Design review of an antibody Fv against a helix-hairpin-helix protein

The surface covered by this antibody Fv was a short helix and the loops around it, a mix of aliphatic side chains, exposed backbone and charged residues. It belonged to a helix-hairpin-helix DNA-binding motif class 1 domain-containing protein from Streptosporangiales. All structures were predicted, and all changes in binding were computed from them, not measured.

Target sequence: MTIHITGKVRDPGVLALPIGSRVVDAITAAGGIKKGADPGPLNLARRLVDGEQIIVGLPPPPGSHPITAPATTNILSLNSATPDQLEQLPGVGEVLAQRIIEYRDTHGGFQSVEQLREVSGIGERKYAEIKDKVSP

Starting Fv: VH: EVQLVQSGAEVKKPGSSVKVSCKASGYTFTDYAMSWVRQAPGQGLEWMGEITIITGITYYAQKFQGRVTITADESTSTAYMELSSLRSEDTAVYYCARVDVLAPVIDYWGQGTLVTVSS VL: NFMLTQPHSVSESPGKTVTISCTRSSGSIEKYGVQWYQQRPGSAPTTVIYRDDIRHSGVPDRFSGSIDSSSNSASLTISGLKTEDEADYYCQSSGPQPTEYVFGGGTKLTVL

Modelled complex:
Amino acid sequence: MTIHITGKVRDPGVLALPIGSRVVDAITAAGGIKKGADPGPLNLARRLVDGEQIIVGLPPPPGSHPITAPATTNILSLNSATPDQLEQLPGVGEVLAQRIIEYRDTHGGFQSVEQLREVSGIGERKYAEIKDKVSP
Amino acid sequence: EVQLVQSGAEVKKPGSSVKVSCKASGYTFTDYAMSWVRQAPGQGLEWMGEITIITGITYYAQKFQGRVTITADESTSTAYMELSSLRSEDTAVYYCARVDVLAPVIDYWGQGTLVTVSS
Amino acid sequence: NFMLTQPHSVSESPGKTVTISCTRSSGSIEKYGVQWYQQRPGSAPTTVIYRDDIRHSGVPDRFSGSIDSSSNSASLTISGLKTEDEADYYCQSSGPQPTEYVFGGGTKLTVL
């Protein structure tokens, strides 16, 4: 996968990283945070999305939602969703949200929405209810 | 105060396994990684592997790949290193060391655990 | 892979200045950076300098680090030498695989 990392990192640029890499892996590959810099609010555990840009040390835009903001009704990324965001999906409680996270952690992230069927507790009915509300 | 407190010294037979613990305190355990470094008697430092606590992802030195398993338990703020198929050259002091993942650098060391492998 | 080469030993008198070198065999030492650790006999290592020249918390300002890109080397400098500085000193750097750490062979500092 390919991502663009910039901002307060030692070696900004375009990085080729394995599928399933996380934000911390991108920062490490960029040589770490610049000496004396503040990295800002980053979720180091978040899985990377192919083609995304990571800007290290960028303050949140004015009026943007903080990490504690309520879930929205837009498409939810399986690879970057928090447990609380996953629980907003129909038929997904705390236990099932944790199983989705465990699957993504052990398999290097979701490569497709169809992989939700491999998560214990997600059968055909639940998959049909959530498949159009999520993306990798 | 950042503290890394390791389990006590062990005496092992060749072919067995050892599991060393490293209990962390004085910081948010999930914000860091934990590295394992050993030192044979009279010798230098040798990196073994590392776990990034927040992701659970492990990295191993090629020399130890297949014999070392590094784990962590967030609920007890404890990291573990298990070395299998022990031989006499595995006699060493084993250190856990906290890693600032953003630098990335080792910033604090455990007190060390002597593992003696004798026939 | 690469190696970090340190002198086996150095010695100097109290109150003087000593410099311990660390030369990287391949890859830019400036790009990958250098850490320095102190180990007194019978004790665990402690971090002295990280990211070339930043002192770790509680380290006296008489300890300093530097990089010489032209010789692909790092230096640990200890001024105002004290008998308590007598220890082994290790440099450490990373390779293109950023999670793999390589240590130098260590330098025994004797304070006469």
């Amino acid at each position: 996968m390919t991502i663009h990392i910039t901002g307060k990192v030692r070696d900004p640029g375009v990085l080729a990283l394995p599928i399933g890499s996380r934000v911390v892996d991108a920062i490490t590959a960029a040589g770490g945070i610049k000496k004396g810099a503040d990295p800002g609010p980053l979720n180091l555990a978040r899985r990377l999305v192919d083609g995304e840009q990571i800007i290290v040390g960028l303050p949140p835009p004015p009026g943007s939602h903080p990490i504690t903001a309520p879930a929205t009704t837009n498409i939810l990324s399986l690879n970057s969703a928090t447990p609380d965001q996953l629980e907003q999906l129909p038929g997904v409680g705390e236990v099932l949200a944790q199983r989705i996270i465990e699957y993504r952690d052990t398999h290097g992230g979701f490569q497709s929405v169809e992989q939700l069927r491999e998560v214990s507790g997600i059968g055909e009915r639940k998959y049909a209810e959530i498949k159009d509300k999520v993306s990798p | 105060e950042v503290q890394l407190v390791q389990s006590g010294a062990e005496v092992k037979k060749p072919g067995s396994s050892v599991k060393v613990s490293c209990k962390a305190s004085g910081y948010t355990f999930t914000d860091y990684a934990m590295s394992w470094v050993r030192q044979a008697p009279g010798q230098g430092l040798e990196w073994m592997g590392e776990i990034t606590i927040i992701t659970g992802i492990t990295y191993y030195a090629q020399k130890f790949q297949g014999r070392v398993t590094i784990t962590a338990d967030e609920s007890t703020s404890t990291a573990y290193m298990e070395l299998s198929s022990l031989r006499s050259e595995d006699t060493a002091v084993y250190y856990c060391a906290r890693v600032d993942v953003l630098a990335p650098v080792i910033d604090y060391w455990g007190q060390g655990t002597l593992v003696t492998v004798s026939s | 892979n690469f190696m970090l080469t340190q002198p086996h030993s150095v010695s100097e008198s109290p109150g003087k200045t000593v410099t311990i070198s660390c030369t990287r065999s391949s890859g830019s030492i400036e790009k990958y950076g250098v850490q320095w650790y102190q180990q007194r006999p019978g004790s665990a290592p402690t971090t002295v300098i990280y990211r070339d020249d930043i002192r770790h918390s509680g380290v006296p300002d008489r300890f300093s680090g530097s990089i010489d890109s032209s010789s692909n080397s790092a230096s640990l400098t200890i001024s105002g030498l004290k008998t308590e500085d007598e220890a082994d000193y290790y440099c450490q750097s990373s390779g293109p695989q950023p999670t793999e750490y390589v240590f130098g062979g260590g330098t025994k500092l004797t304070v006469l």

Binder residues are marked HC (heavy chain) or LC (light chain) and numbered sequentially along each chain, not by an antibody scheme. Unmarked residues are the target's.

In the starting model, HC L102 lay against I27, I33 and L44 and shared a backbone-to-backbone hydrogen bond with I33. HC V101 touched V24, HC I54 touched A45, and HC T55 rested on R22. LC P98 met T28, while LC I54 lay against K35 and LC D53 formed a salt bridge to it. LC R51 hydrogen-bonded to the I33 backbone but sat near the like charge of R10. Each step made one mutation in the parent, the best design up to that point.

Step 1, LC D52->W in CDR-L2, ranked worse than the parent. The aspartate had no consistent contact with the target, and the tryptophan variant could not be placed reliably. Added bulk or the loss of negative charge near a basic loop may have mattered, but the contacts did not settle it.

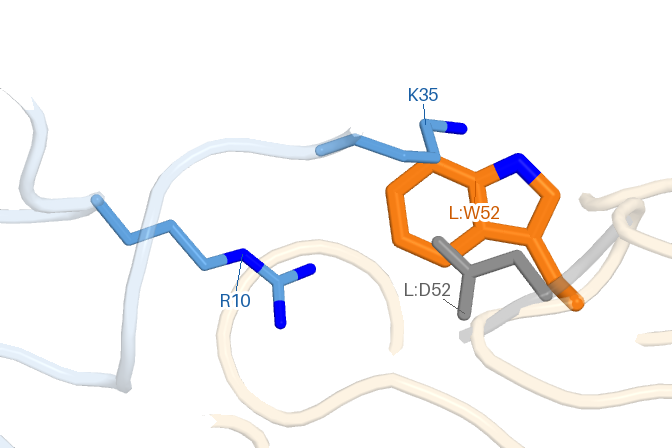
LC D52->W is overlaid on the parent's pose near target R10 and K35, with the old side chain gray, the new one orange and target residues blue. Here and below, any dashes link polar atoms that lie close in one sampled model; the description keeps to bonds found in a majority of the models.

In step 2, HC L102->V in CDR-H3 was predicted to weaken binding. Leucine had reached the hydrophobic group of I27, I33 and L44, whereas valine gave no dependable binding mode. The shorter, beta-branched side chain probably could not reach as far into that patch.

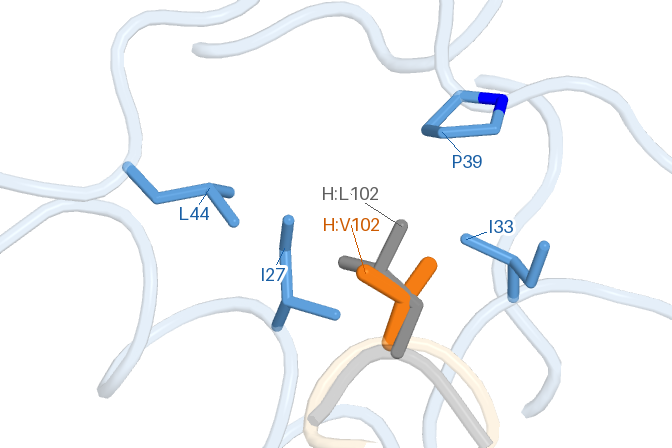
HC L102->V is shown with target I27, I33, P39 and L44.

With HC T55->S in CDR-H2, step 3, predicted affinity rose sharply, and the variant became the parent. Serine kept the contact with R22 and added a hydrogen bond to D25 on the helix. HC I54 left A45 to lie against R22 and bond to it through its own backbone, and HC I57 reached P18. Removing threonine's methyl group plausibly let the hydroxyl and the surrounding loop settle more favorably.

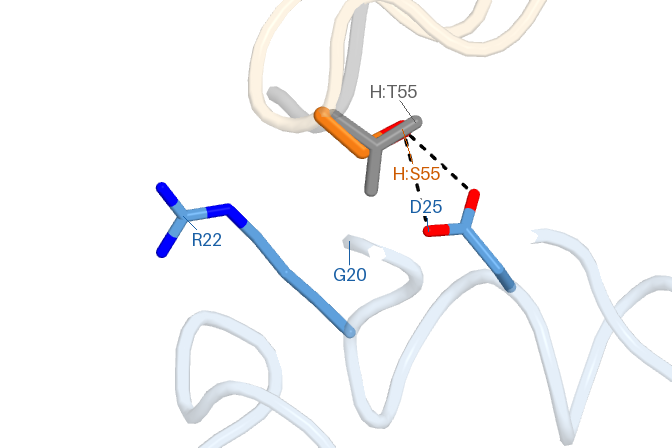
HC T55->S is shown with target G20, R22 and D25, the old binder overlaid on the new pose.

Step 4, HC S55->G at the same position, ranked far worse. Glycine had no hydroxyl to offer D25 and only grazed R22. The binder shifted: HC I54 lost its backbone bond to R22 and returned to A45, HC I57 left P18, and LC R51 again approached R10. Together with step 3, this suggested that the site favored a hydroxyl on a small side chain over smallness alone.

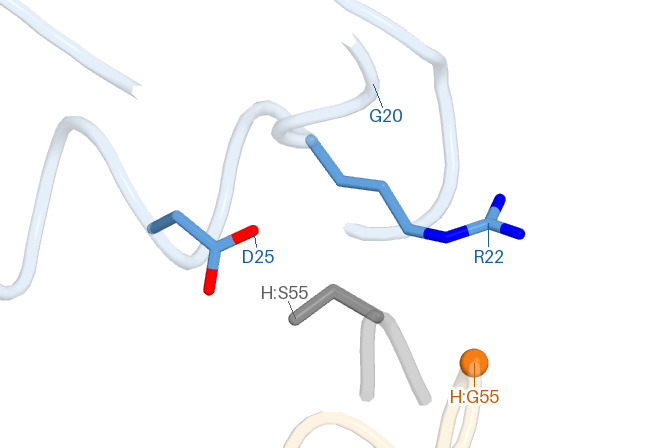
HC S55->G is shown with target G20, R22 and D25.

Step 5 made HC T52->K in CDR-H2, and predicted affinity fell steeply. Threonine had only brushed V24 and D25, and the lysine variant had no reliable placement. Although D25 offered an opposite charge, there may have been too little room beside the helix for a long side chain.

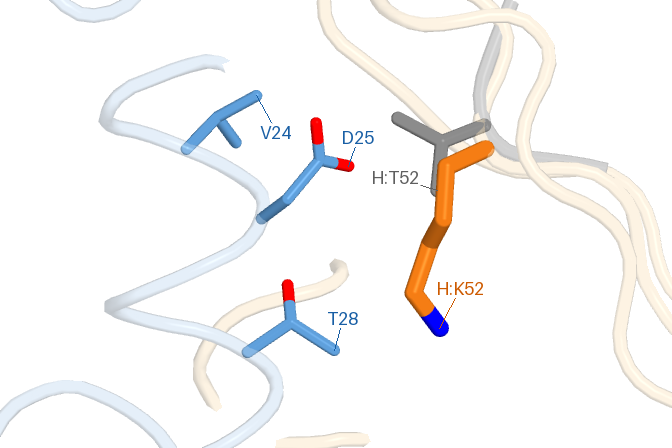
HC T52->K is overlaid on the parent's pose beside target V24, D25 and T28.

LC K31->Y in CDR-L1, step 6, was predicted to weaken binding greatly. The lysine had made only glancing contact with R10 and D11, yet with tyrosine the model found no convincing complex. Either the ring's bulk or the missing charge could have been responsible.

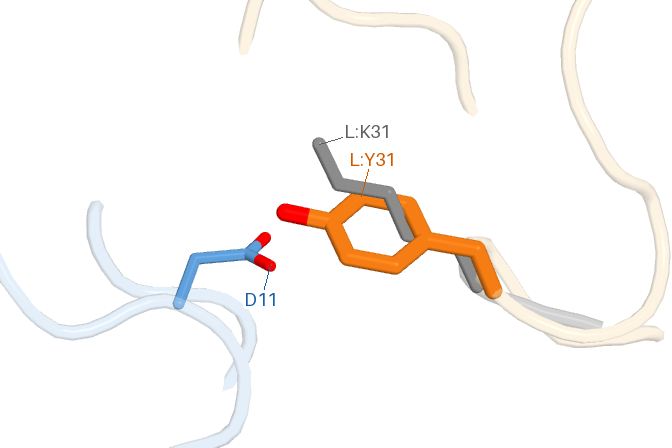
LC K31->Y is overlaid on the parent's pose near target D11.

Step 7, LC K31->T, also ranked far worse, and again the binding mode was uncertain. Since a small polar residue fared poorly too, bulk alone was an unlikely explanation. Both mutations removed a positive charge near D11, an attraction that may have counted even without close contact.

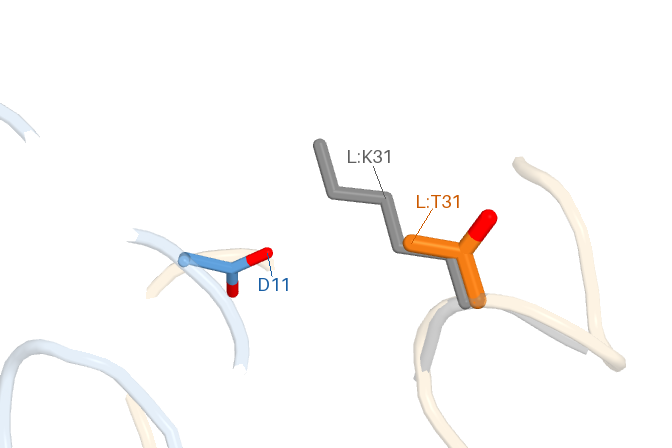
LC K31->T is overlaid on the parent's pose near target D11.

In step 8, HC P104->R in CDR-H3 was predicted to strengthen binding and was carried forward. Proline had scarcely reached G31 and G32, while arginine lay across both and against T28. Glycines leave backbone exposed, and a longer side chain could presumably cover it. Elsewhere HC T52 closed onto V24 and HC Y59 onto T28, although HC I54 lost its backbone bond to R22.

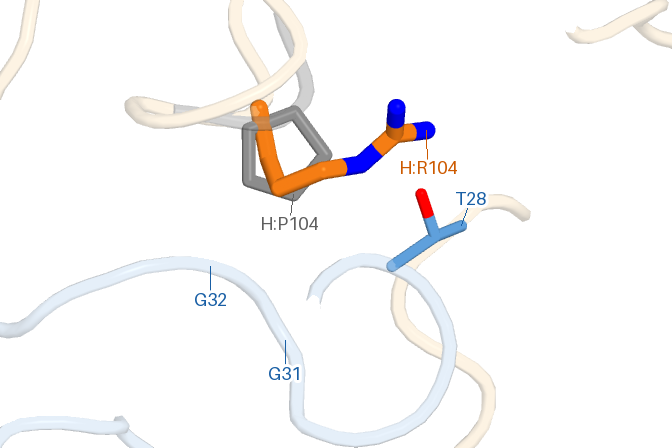
HC P104->R is shown with target T28, G31 and G32.

Step 9, HC T52->R, ranked far worse than this new parent. Threonine now sat against V24, and arginine left the complex without a trustworthy pose. Both long, positive residues tried here had fared badly, consistent with a tight space, though size and charge were not tested separately.

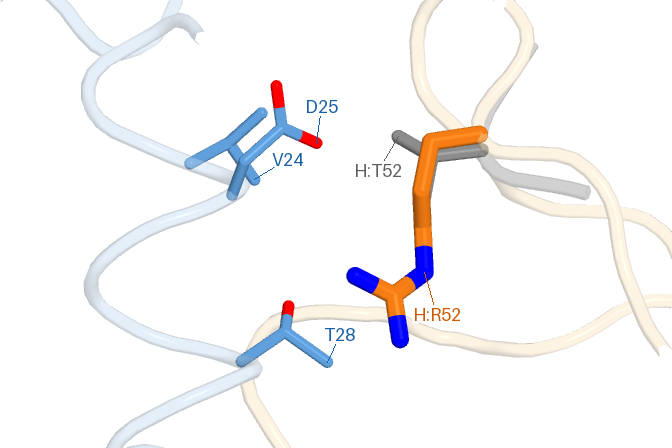
HC T52->R is shown with target V24, D25 and T28.

After HC R104->L in step 10, predicted affinity was essentially unchanged, and the parent kept arginine. Leucine covered the same T28, G31 and G32. The gain in step 8 therefore seemed to come from covering this surface, or from removing proline, more than from positive charge.

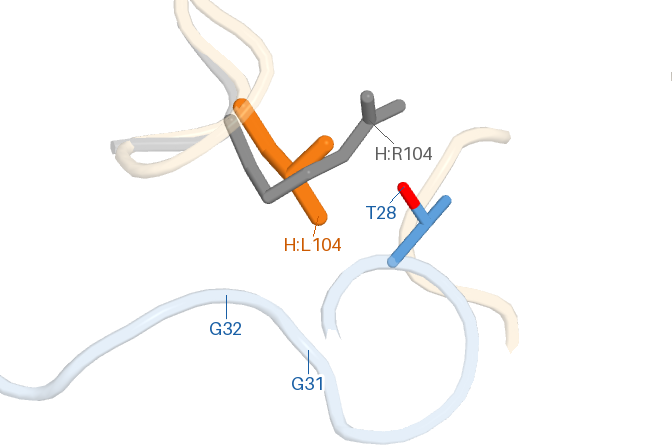
HC R104->L is shown with target T28, G31 and G32.

Step 11 introduced HC L102->Q, and predicted affinity fell. Glutamine preserved the backbone bond to I33 and the contacts with I33 and L44, but not that with I27. HC T52 also came away from V24, HC R104 left T28, and LC R51 lost a backbone hydrogen bond to K35. A polar amide was probably a poorer match than leucine for this aliphatic patch.

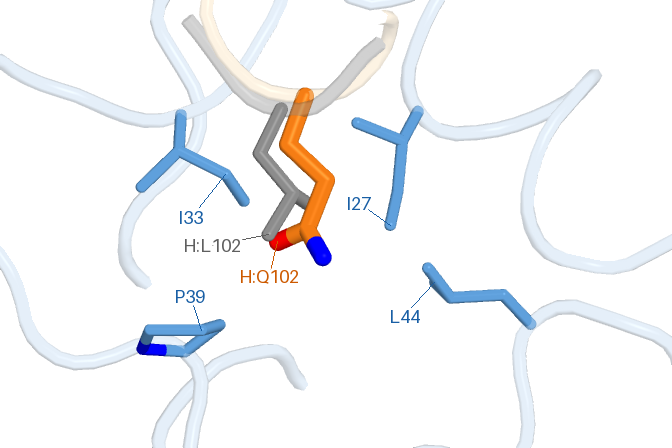
HC L102->Q is shown with target I27, I33, P39 and L44.

Step 12, LC T99->P in CDR-L3, ranked better and became the parent. Where threonine had skimmed T28, the proline ring rested against it. R10 also gained a contact with LC K31 and a hydrogen bond to the backbone of LC G95. A second proline beside LC P98 may have held the loop in a shape that suited both T28 and R10.

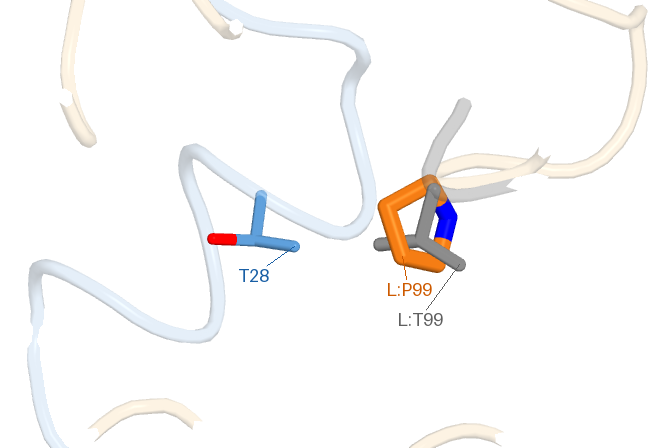
LC T99->P is shown with target T28.

LC P96->W in the same loop, step 13, ranked about level with the parent and was not kept. Proline had lightly touched R10 and D11, and tryptophan found no lasting contact despite its size. R10 traded its bond to the LC G95 backbone for one to LC S94, apparently an even exchange.

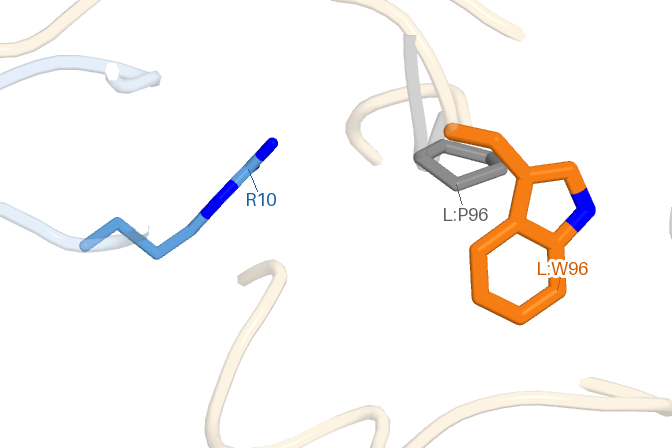
LC P96->W is shown with target R10.

In step 14, LC Y32->F in CDR-L1 left predicted affinity about the same, so tyrosine stayed. Either ring lay against R10, which suggested that the hydroxyl contributed little.

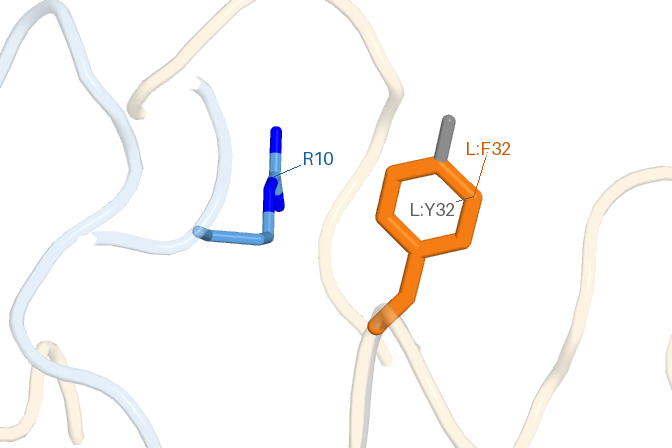
LC Y32->F is shown with target R10, the old binder overlaid on the new pose.

Step 15, LC Y32->E, was predicted to weaken binding. The ring's contact with R10 gave way to a backbone hydrogen bond, and the new carboxylate sat near the like charge of D11. R10 lost its contacts with LC K31 and LC G95 and came close to LC R51. An aromatic face seemed to suit this arginine better than an opposite charge, perhaps because its neighbor was acidic.

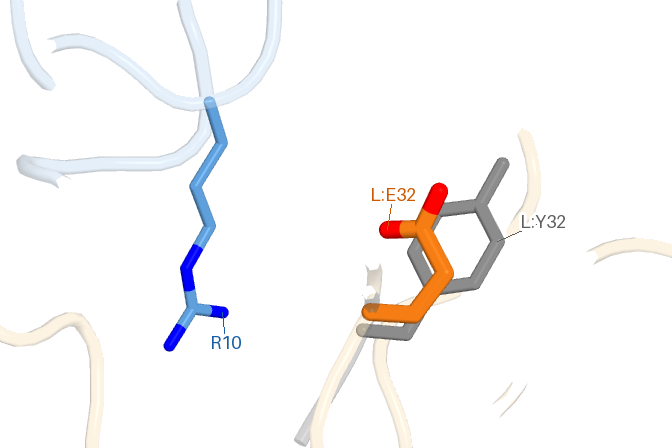
LC Y32->E is shown with target R10.

The best design was the one from step 12, carrying HC T55->S, HC P104->R and LC T99->P. It ranked far better than the start, and its interface was predicted with confidence.

Final Fv: VH: EVQLVQSGAEVKKPGSSVKVSCKASGYTFTDYAMSWVRQAPGQGLEWMGEITIISGITYYAQKFQGRVTITADESTSTAYMELSSLRSEDTAVYYCARVDVLARVIDYWGQGTLVTVSS VL: NFMLTQPHSVSESPGKTVTISCTRSSGSIEKYGVQWYQQRPGSAPTTVIYRDDIRHSGVPDRFSGSIDSSSNSASLTISGLKTEDEADYYCQSSGPQPPEYVFGGGTKLTVL

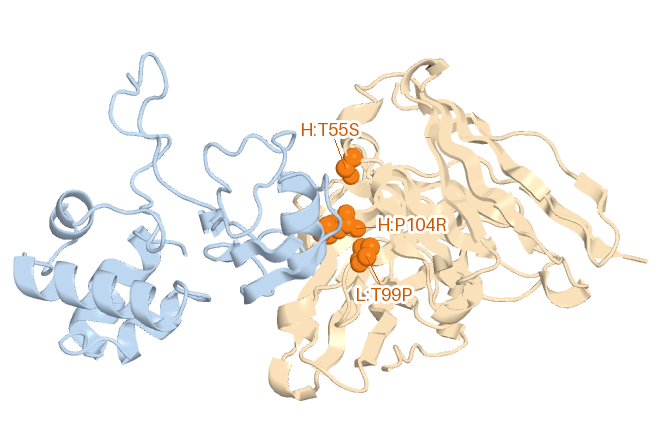
The whole final complex is shown with the target pale blue, the binder pale orange and the side chains that differ from the start as orange spheres.

Along the target's helix, the predictions favored compact side chains: serine at HC 55 to touch R22 and bond to D25, threonine at HC 52 against V24, and proline at LC 99 against T28. Beyond the helix they favored leucine at HC 102 on I33 and L44, with its backbone paired to I33, and either arginine or leucine at HC 104 over T28 and the adjoining glycines. HC I54, HC I57, HC Y59, HC V101 and LC P98 added contacts in the final model but were never varied.

At the charged loops, the predictions favored an aromatic ring at LC 32 against R10 and lysine at LC 31, which formed a salt bridge with D11 in the final model. There LC D52 and LC D53 both paired with K35, and LC R51 bonded to the backbone of I33 and K34. The predictions disfavored long basic residues at HC 52, glycine or threonine at HC 55, valine or glutamine at HC 102, glutamate at LC 32, tryptophan at LC 52 and loss of the lysine at LC 31. Sparse contact in a model did not mean that a position was free to change.